Scientist: The target is a DUF922 domain-containing protein from Panacibacter: MKKAFIIISIIFSILPHKIFCQDTINWRPSYKLTWQDFRAKPDEASEFGALSDCSISYSFIYKDDSLSFKIASLFTRSKSWLKFRDDTILLKHEQGHFDINELFTRKLKKAFKAYSFNPVSVNKDLEAIFNKVWEEKKAFDARYDKETDHSINKAKQLEWSEMIATELNDLNEFK

The starting minibinder is: AILVFYSRSDTGSLTYVIVEWEDDDDLRILDFNGDNVTPTMSEDGSSLTVIVESEDGDSEIELTFILDED

Predicted structure:
């Protein structure tokens, strides 16, 4: 039996901590996914060449009439797979899914910062905001896959990559 | 004081944790994916740890929440 350890950090300062060899990784502008980040066994029954398991998480602390929160865009290596480890266009397409996950993480941060605090209902209110943003992300992901034909339409893939980069930059204050 | 953690993934995983405590060390998890578990506060008060069994029963998942200090 193996013990799995997941460390989730809630940090209100800029103190660095090392996340080393973790199964989940945070989105960072300086890090692009590599073949080694896709560690699950490929689903051979799938018609698609890859799966990226991205997630959005939030935490909040309510203490002494003060609310603080942290939101993270995460990629889970053990649940993500690639069928073809020599297809760089496919890898860039999966990076697009992770970039979209970050885009909607930033949209969530913006919505949480705009939230009119209510101590009685804060948990339900933040969950409702999250679920709305999550459904918008699912629709955006679906559109991304449809228009790019899952990486096959190279012109659309480039167009989407540029659009996502622009939208991320427009929300840079919420990184 | 209350801490809430919530997470959704593209493959359908949902995780939530609700922890409540007072200054007298009365810590409780109010909910963890529908299960009640007891968190452990570190001796210096800088972190909360919850250990839960994986869905398949073959492993334990440790969640550690680092509480920021001024």
């Amino acid at each position: 039996m193996k013990k799995a350890f997941i460390i989730i950090s809630i940090i209100f300062s800029i103190l660095p901590h090392k996340i080393f060899c973790q199964d989940t990784i945070n989105w960072r502008p300086s890090y692009k996914l590599t073949w080694q980040d896709f560690r699950a066994k490929p689903d051979e029954a799938s018609e698609f060449g890859a799966l990226s398991d991205c997630s959005i998480s939030y935490s909040f602390i309510y203490k002494d009439d003060s609310l603080s929160f942290k939101i993270a865009s995460l990629f889970t290596r053990s649940k993500s797979w690639l069928k073809f480890r020599d297809d760089t266009i496919l890898l860039k397409h999966e990076q697009g899914h992770f970039d979209i996950n970050e885009l909607f993480t930033r949209k969530l941060k913006k919505a949480f910062k705009a939230y009119s605090f209510n101590p009685v209902s804060v948990n339900k209110d933040l969950e409702a905001i999250f679920n709305k943003v999550w459904e918008e992300k699912k629709a955006f992901d679906a559109r991304y896959d449809k228009e790019t034909d899952h990486s096959i339409n190279k012109a659309k893939q480039l167009e989407w990559s540029e659009m996502i980069a622009t939208e991320l930059n427009d929300l840079n204050e919420f990184k | 004081a209350i801490l809430v953690f919530y997470s959704r993934s593209d493959t359908g995983s949902l995780t939530y944790v609700i922890v409540e405590w007072e200054d007298d060390d009365d810590l409780r998890i109010l909910d963890f994916n529908g299960d009640n578990v007891t968190p452990t506060m570190s001796e210096d008060g800088s972190s909360l740890t919850v250990i839960v069994e994986s869905e398949d029963g073959d492993s334990e998942i440790e969640l550690t929440f680092i509480l920021d200090e001024d």

All structures and binding changes here are computed predictions, not measurements.

Which way does binding move with R8E and D68E? Binder Arg8 lies against target Phe130 and Trp134 and hydrogen-bonds to Asn131; binder Asp68 has no steady partner.

Colleague: Neither way in the prediction, so the starting design remains the incumbent. Glu8 keeps both aromatic contacts and hydrogen-bonds to Trp134 instead, while Glu68 reaches target Ile7. Position 8 apparently needn't be positive.

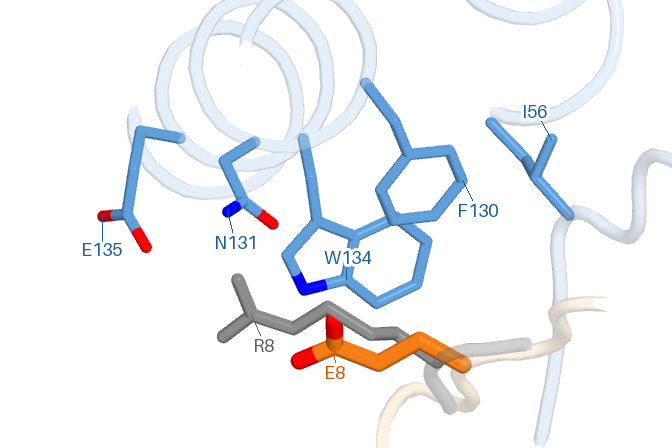
R8E beside target Phe130, Asn131 and Trp134, with the old side chain gray, the new orange and target residues blue. Only one of the repeated predictions is pictured each time, with dashes for its possible hydrogen bonds; the text goes by what most predictions agree on, which may be fewer bonds.

Scientist: Can a mutant with S7E, R8D, I18M and F65L out-bind the incumbent? Besides Arg8's contacts, Ser7 rests on target Ser57, while Ile18 and Phe65 graze target Asn123 and Ile8.

Colleague: No, it is predicted to fall far short, with no reliable pose. Aspartate may be too short for the aromatic patch, but no mutation is isolated.

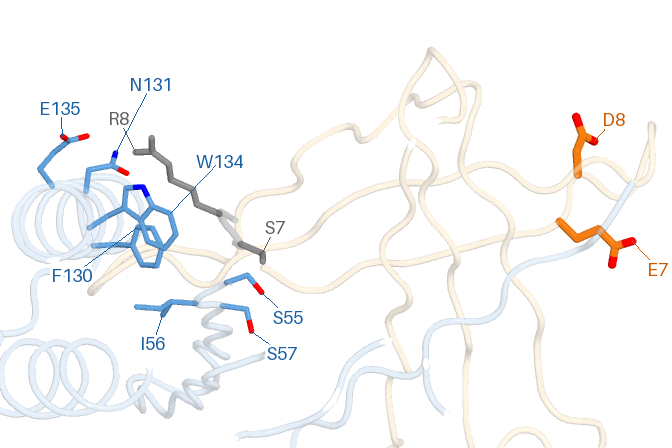
R8D and S7E laid onto the earlier pose, near target Ser57, Phe130 and Trp134.

Scientist: Is V4G favourable? Val4, in the binder's first strand, pairs backbones with target Phe60 and packs against its ring.

Colleague: Favourable, by prediction, and it becomes the incumbent. Gly4 keeps the pairing, binder Ile2 and Ile18 now meet Phe60, and binder Glu60 pairs with target Ile11. Removing the side chain may let its neighbours settle closer.

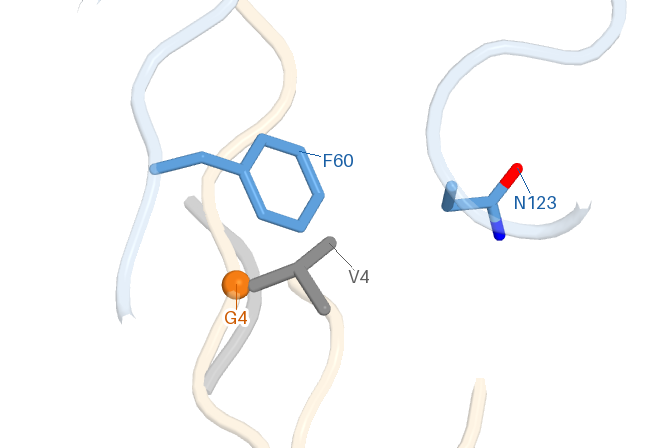
V4G beside target Phe60 and Asn123.

Scientist: Do Y6G, D58N, E62K and L63M together lose affinity? Tyr6 packs against target Tyr58, Glu127 and Phe130. In the binder's sixth strand, Asp58 skims target Phe12 to Ile14, Glu62 pairs with target Ser9, and Leu63 contacts target Ile8.

Colleague: Yes, predicted affinity is lost. The pose shifts, Gly6 retains only backbone pairing with Tyr58, and the sixth strand loosens. Stripping away the tyrosine and disturbing that strand could both contribute.

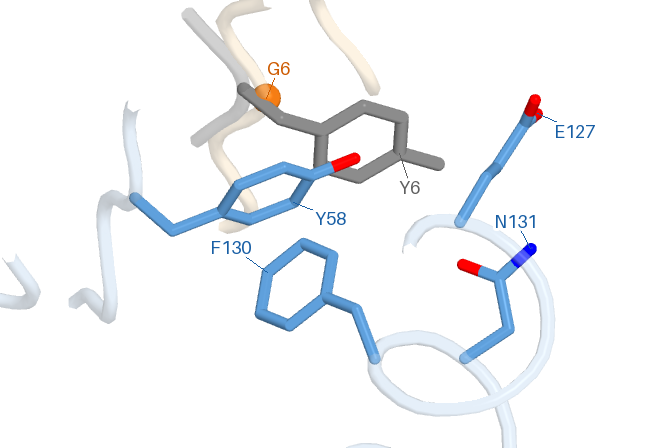
Y6G near target Tyr58, Glu127 and Phe130.

Scientist: After A1Y, F5W, Y6V and D70Q, how well does it bind? Ala1 touches target Lys63, binder Phe5 touches target Ser57, Tyr6 hydrogen-bonds to target Glu127 and Asn131, and Asp70 salt-bridges to target Lys3.

Colleague: Probably far less well, the model says. Tyr1 hydrogen-bonds to Lys63 and Trp5 reaches target Ile10 and Phe12, but Val6 loses the side-chain hydrogen bonds and Gln70 the salt bridge. Sixth-strand pairings also disappear, perhaps outweighing the added contacts.

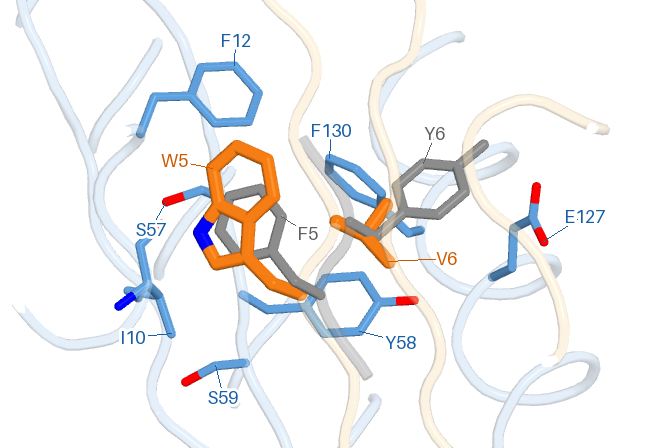
Y6V and F5W among target Ile10, Phe12, Tyr58 and Phe130.

Scientist: Which direction does D68Y take binding? Asp68, in a binder loop, now pairs with target Lys3 and touches target Phe5.

Colleague: No change is predicted, and the incumbent stays. Tyr68 adds packing against Lys3, while binder Leu63 leaves target Ile8. This position seems tolerant.

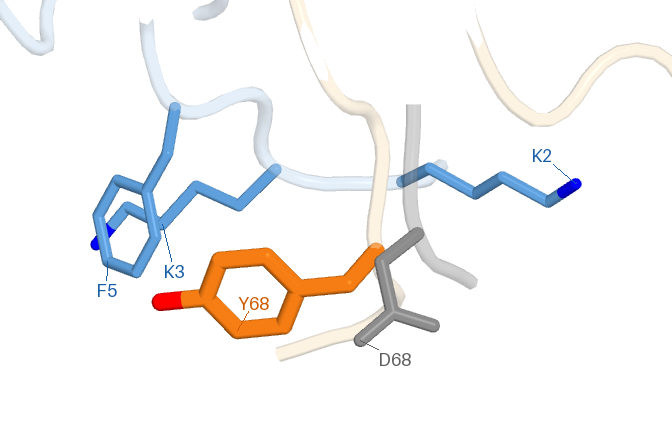
D68Y near target Lys3 and Phe5, with the old binder laid onto the new pose.

Scientist: Can L63F with I66L beat the incumbent? Leu63 contacts target Ile8; Ile66 pairs with target Phe5 and lies against Ile7.

Colleague: No, it ties in the prediction and isn't kept. Phe63 only brushes Ile8, and Leu66 keeps Ile7 but loses the pairing. Other sixth-strand pairings go too, so the contacts don't explain the tie.

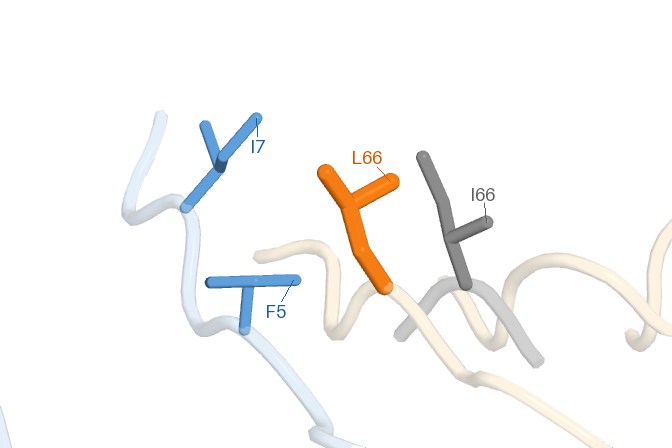
I66L beside target Phe5 and Ile7.

Scientist: Is combining I2L, F5W, R8F and T11S favourable? Ile2 touches target Phe60, binder Phe5 touches target Ser57, Arg8 spans the aromatic patch, and Thr11 contacts target Leu51 and Asp53.

Colleague: Strongly unfavourable, as modelled. Leu2 keeps Phe60 and Trp5 reaches target Ile10 and Ser59, but Phe8 loses Trp134 and Asn131, and Ser11 retains only a hydrogen bond to Asp53. A rigid ring may fit that patch worse than a flexible chain, though the blame could be shared.

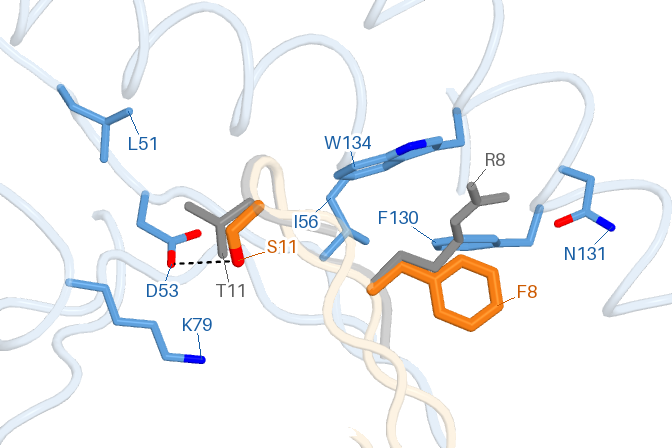
R8F and T11S near target Leu51, Asp53, Phe130 and Trp134.

Scientist: Does I2L with G57D lose affinity? Ile2 packs against target Phe60 and pairs with Tyr62; Gly57, in a binder loop, hardly meets target Ser13.

Colleague: No, it gains predicted affinity and becomes the incumbent. Leu2 adds contact with target Asn123, and Asp57 forms a salt bridge with target Lys79, although binder Asp70 loses its own. Either the packing or the new charge pair could be responsible.

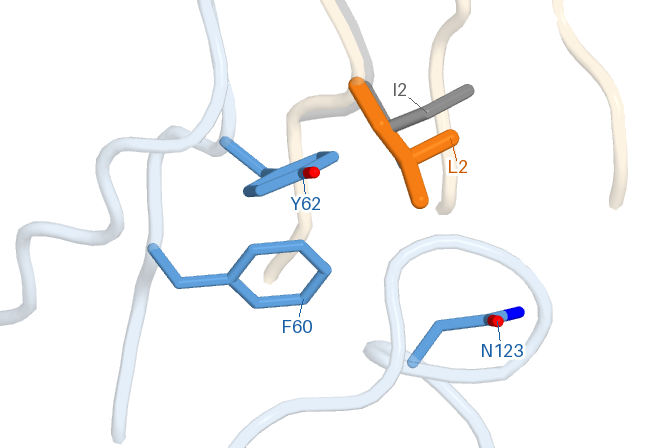
I2L beside target Phe60, Tyr62 and Asn123.

Scientist: How well does it bind after L3V, Y6R, S7H and R8K? On the target, Leu3 touches Ile61, Tyr6 meets Tyr58 and Glu127, Ser7 touches Ser57, and Arg8 meets Phe130, Asn131 and Trp134.

Colleague: Probably better, by prediction, and this mutant takes over. Arg6 salt-bridges to Glu127 while packing against Tyr58 and Phe130, and His7 hydrogen-bonds to target Ser55. Val3 keeps Ile61, and Lys8 keeps the aromatics. Arginine's long stem and positive tip plausibly suit rings beside an acid, but the mutations share the credit.

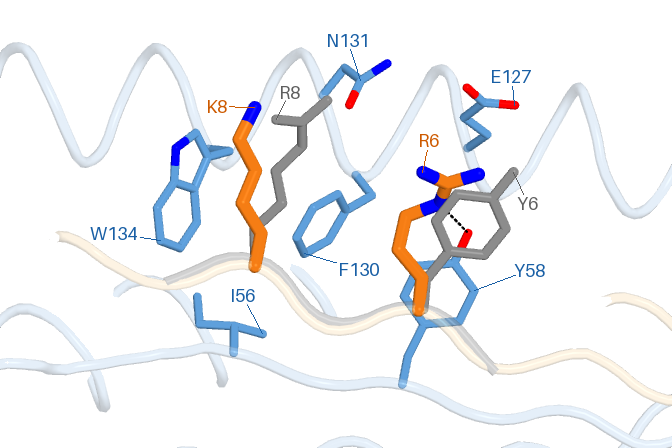
Y6R and R8K among target Tyr58, Glu127, Phe130 and Trp134.

Scientist: Which way do S9D and D70Q move binding? Binder Ser9 hydrogen-bonds to target Asp53 and rests on Ser55; Asp70 now lacks a steady partner.

Colleague: Downward, in the prediction. The pose shifts, Asp9 loses the hydrogen bond, and Gln70 finds no partner. Asp9 and Asp53 may repel each other.

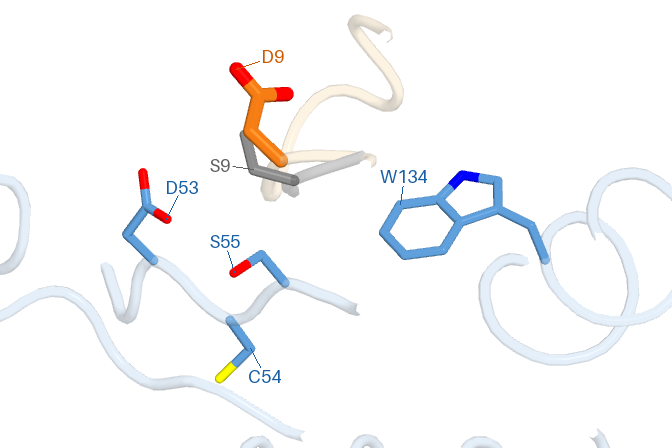
S9D near target Asp53, Ser55 and Trp134.

Scientist: Can S9D alone, replacing that same partner of Asp53, out-bind the incumbent?

Colleague: No, its predicted binding falls far short. Asp9 scarcely contacts the target, and binder His7 leaves Ser55. This isolates the mutation: a hydroxyl can donate a hydrogen bond to Asp53, whereas a carboxylate cannot, which likely explains the cost.

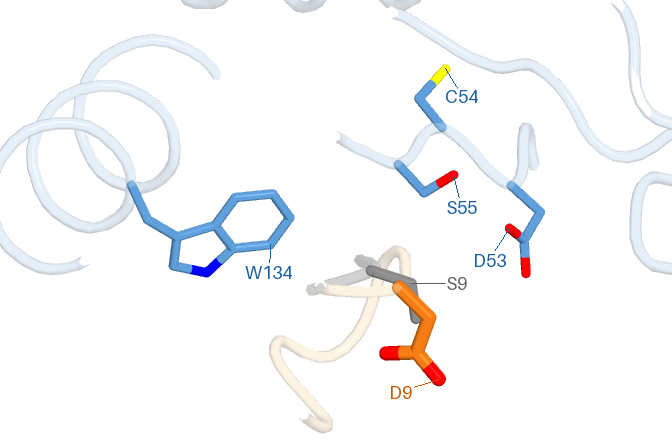
S9D beside target Asp53, Cys54 and Ser55.

Scientist: Is S9D with T11S favourable? Binder Thr11 also holds target Asp53, through packing and hydrogen bonds.

Colleague: Strongly unfavourable in the model. Neither new residue holds Asp53. Since S9D alone is about as damaging, serine's share is unclear.

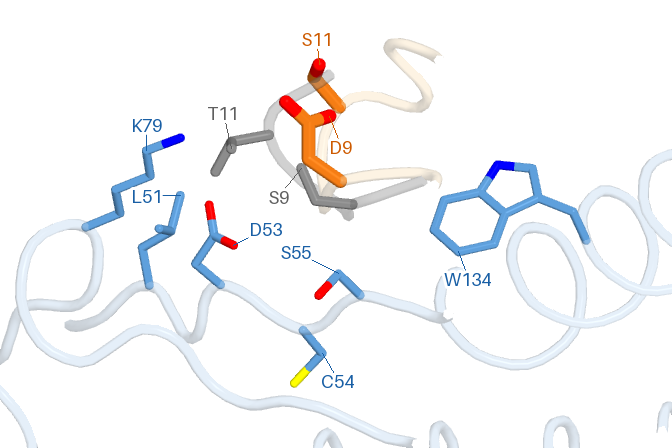
S9D and T11S near target Leu51, Asp53 and Ser55.

Scientist: Does F5W alone lose affinity? Binder Phe5 now sits against target Ile8, Ser57 and Ser59.

Colleague: Yes, a loss is predicted. Trp5 keeps the serines but loses Ile8, and binder His7 leaves Ser55. The larger ring may fit poorly, consistent with both earlier tryptophan mutants.

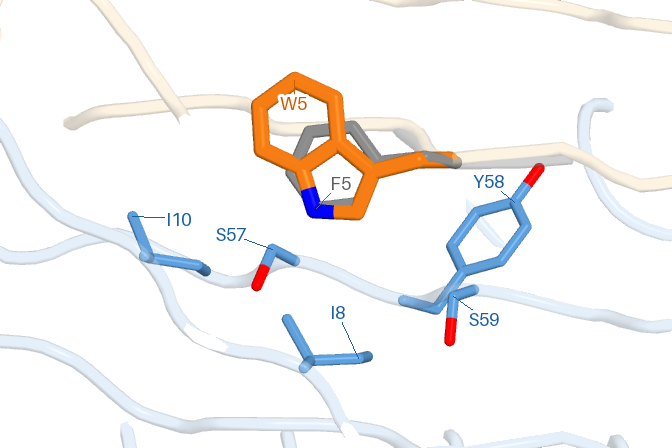
F5W near target Ile8, Ser57 and Ser59.

Scientist: And how well does it bind after E20D? Glu20, in the binder's second strand, has no steady target contact.

Colleague: Probably far less well, as computed. Asp20 has no partner either, yet the pose shifts and binder Phe5 loses target Ile8 and Ser59. Direct contacts don't explain this; aspartate's weaker preference for strands might.

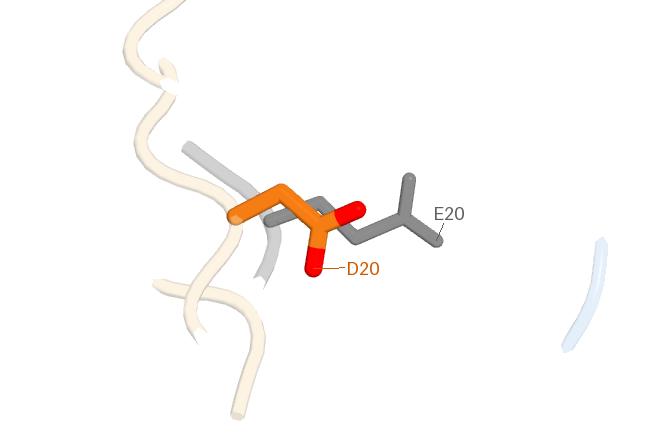
E20D, with no target residue close enough to draw.

Scientist: Which direction do V3L, K8R, S9D and T11S take binding? Val3 touches target Ile61, Lys8 lies on the aromatic patch, and binder Ser9 and Thr11 hold target Asp53.

Colleague: Downward, by prediction. Leu3 keeps Ile61 and Arg8 regains target Asn131, but Asp9 and Ser11 let go of Asp53. That likely dominates, as every Asp9 mutant fares worse.

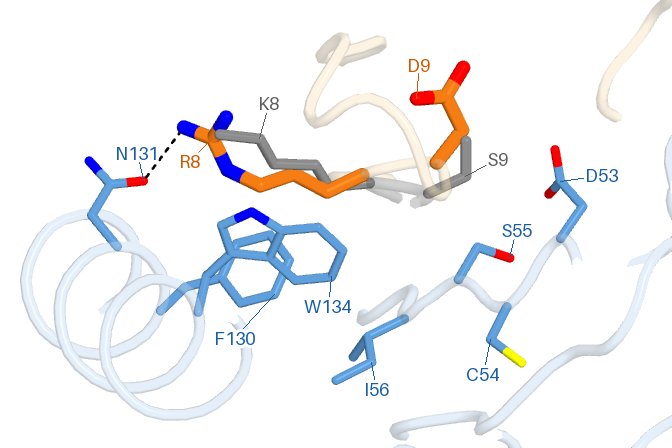
K8R and S9D near target Asp53, Asn131 and Trp134.

Scientist: Which design is best overall?

Colleague: The one carrying I2L, L3V, V4G, Y6R, S7H, R8K and G57D, with a confident modelled interface and far better predicted binding than the start: ALVGFRHKSDTGSLTYVIVEWEDDDDLRILDFNGDNVTPTMSEDGSSLTVIVESEDDDSEIELTFILDED

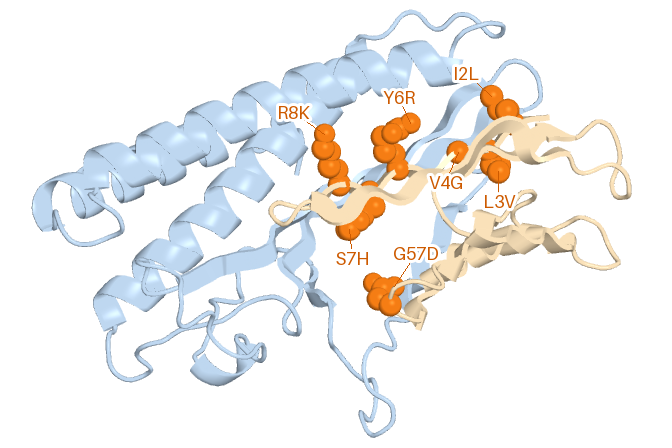
The final complex, target pale blue and binder pale orange, with changed side chains as orange spheres.

Scientist: What does this target want from a binder?

Colleague: The predictions favour a first strand paired along target Cys54 to Tyr62, and a sixth paired along target Phe5 to Ile11. On the binder, they favour aliphatic residues at 2 and 3, glycine at 4 beside target Phe60, and phenylalanine at 5. Arg6 suits target Glu127 and the neighbouring rings, His7 suits Ser55, and a long, flexible chain at 8 suits Phe130 and Trp134. Keep binder Ser9 and Thr11 against target Asp53, and Asp10 against Lys137. The predictions argue against tryptophan at 5, aspartate at 9 or 20 and, less certainly, small side chains at 6.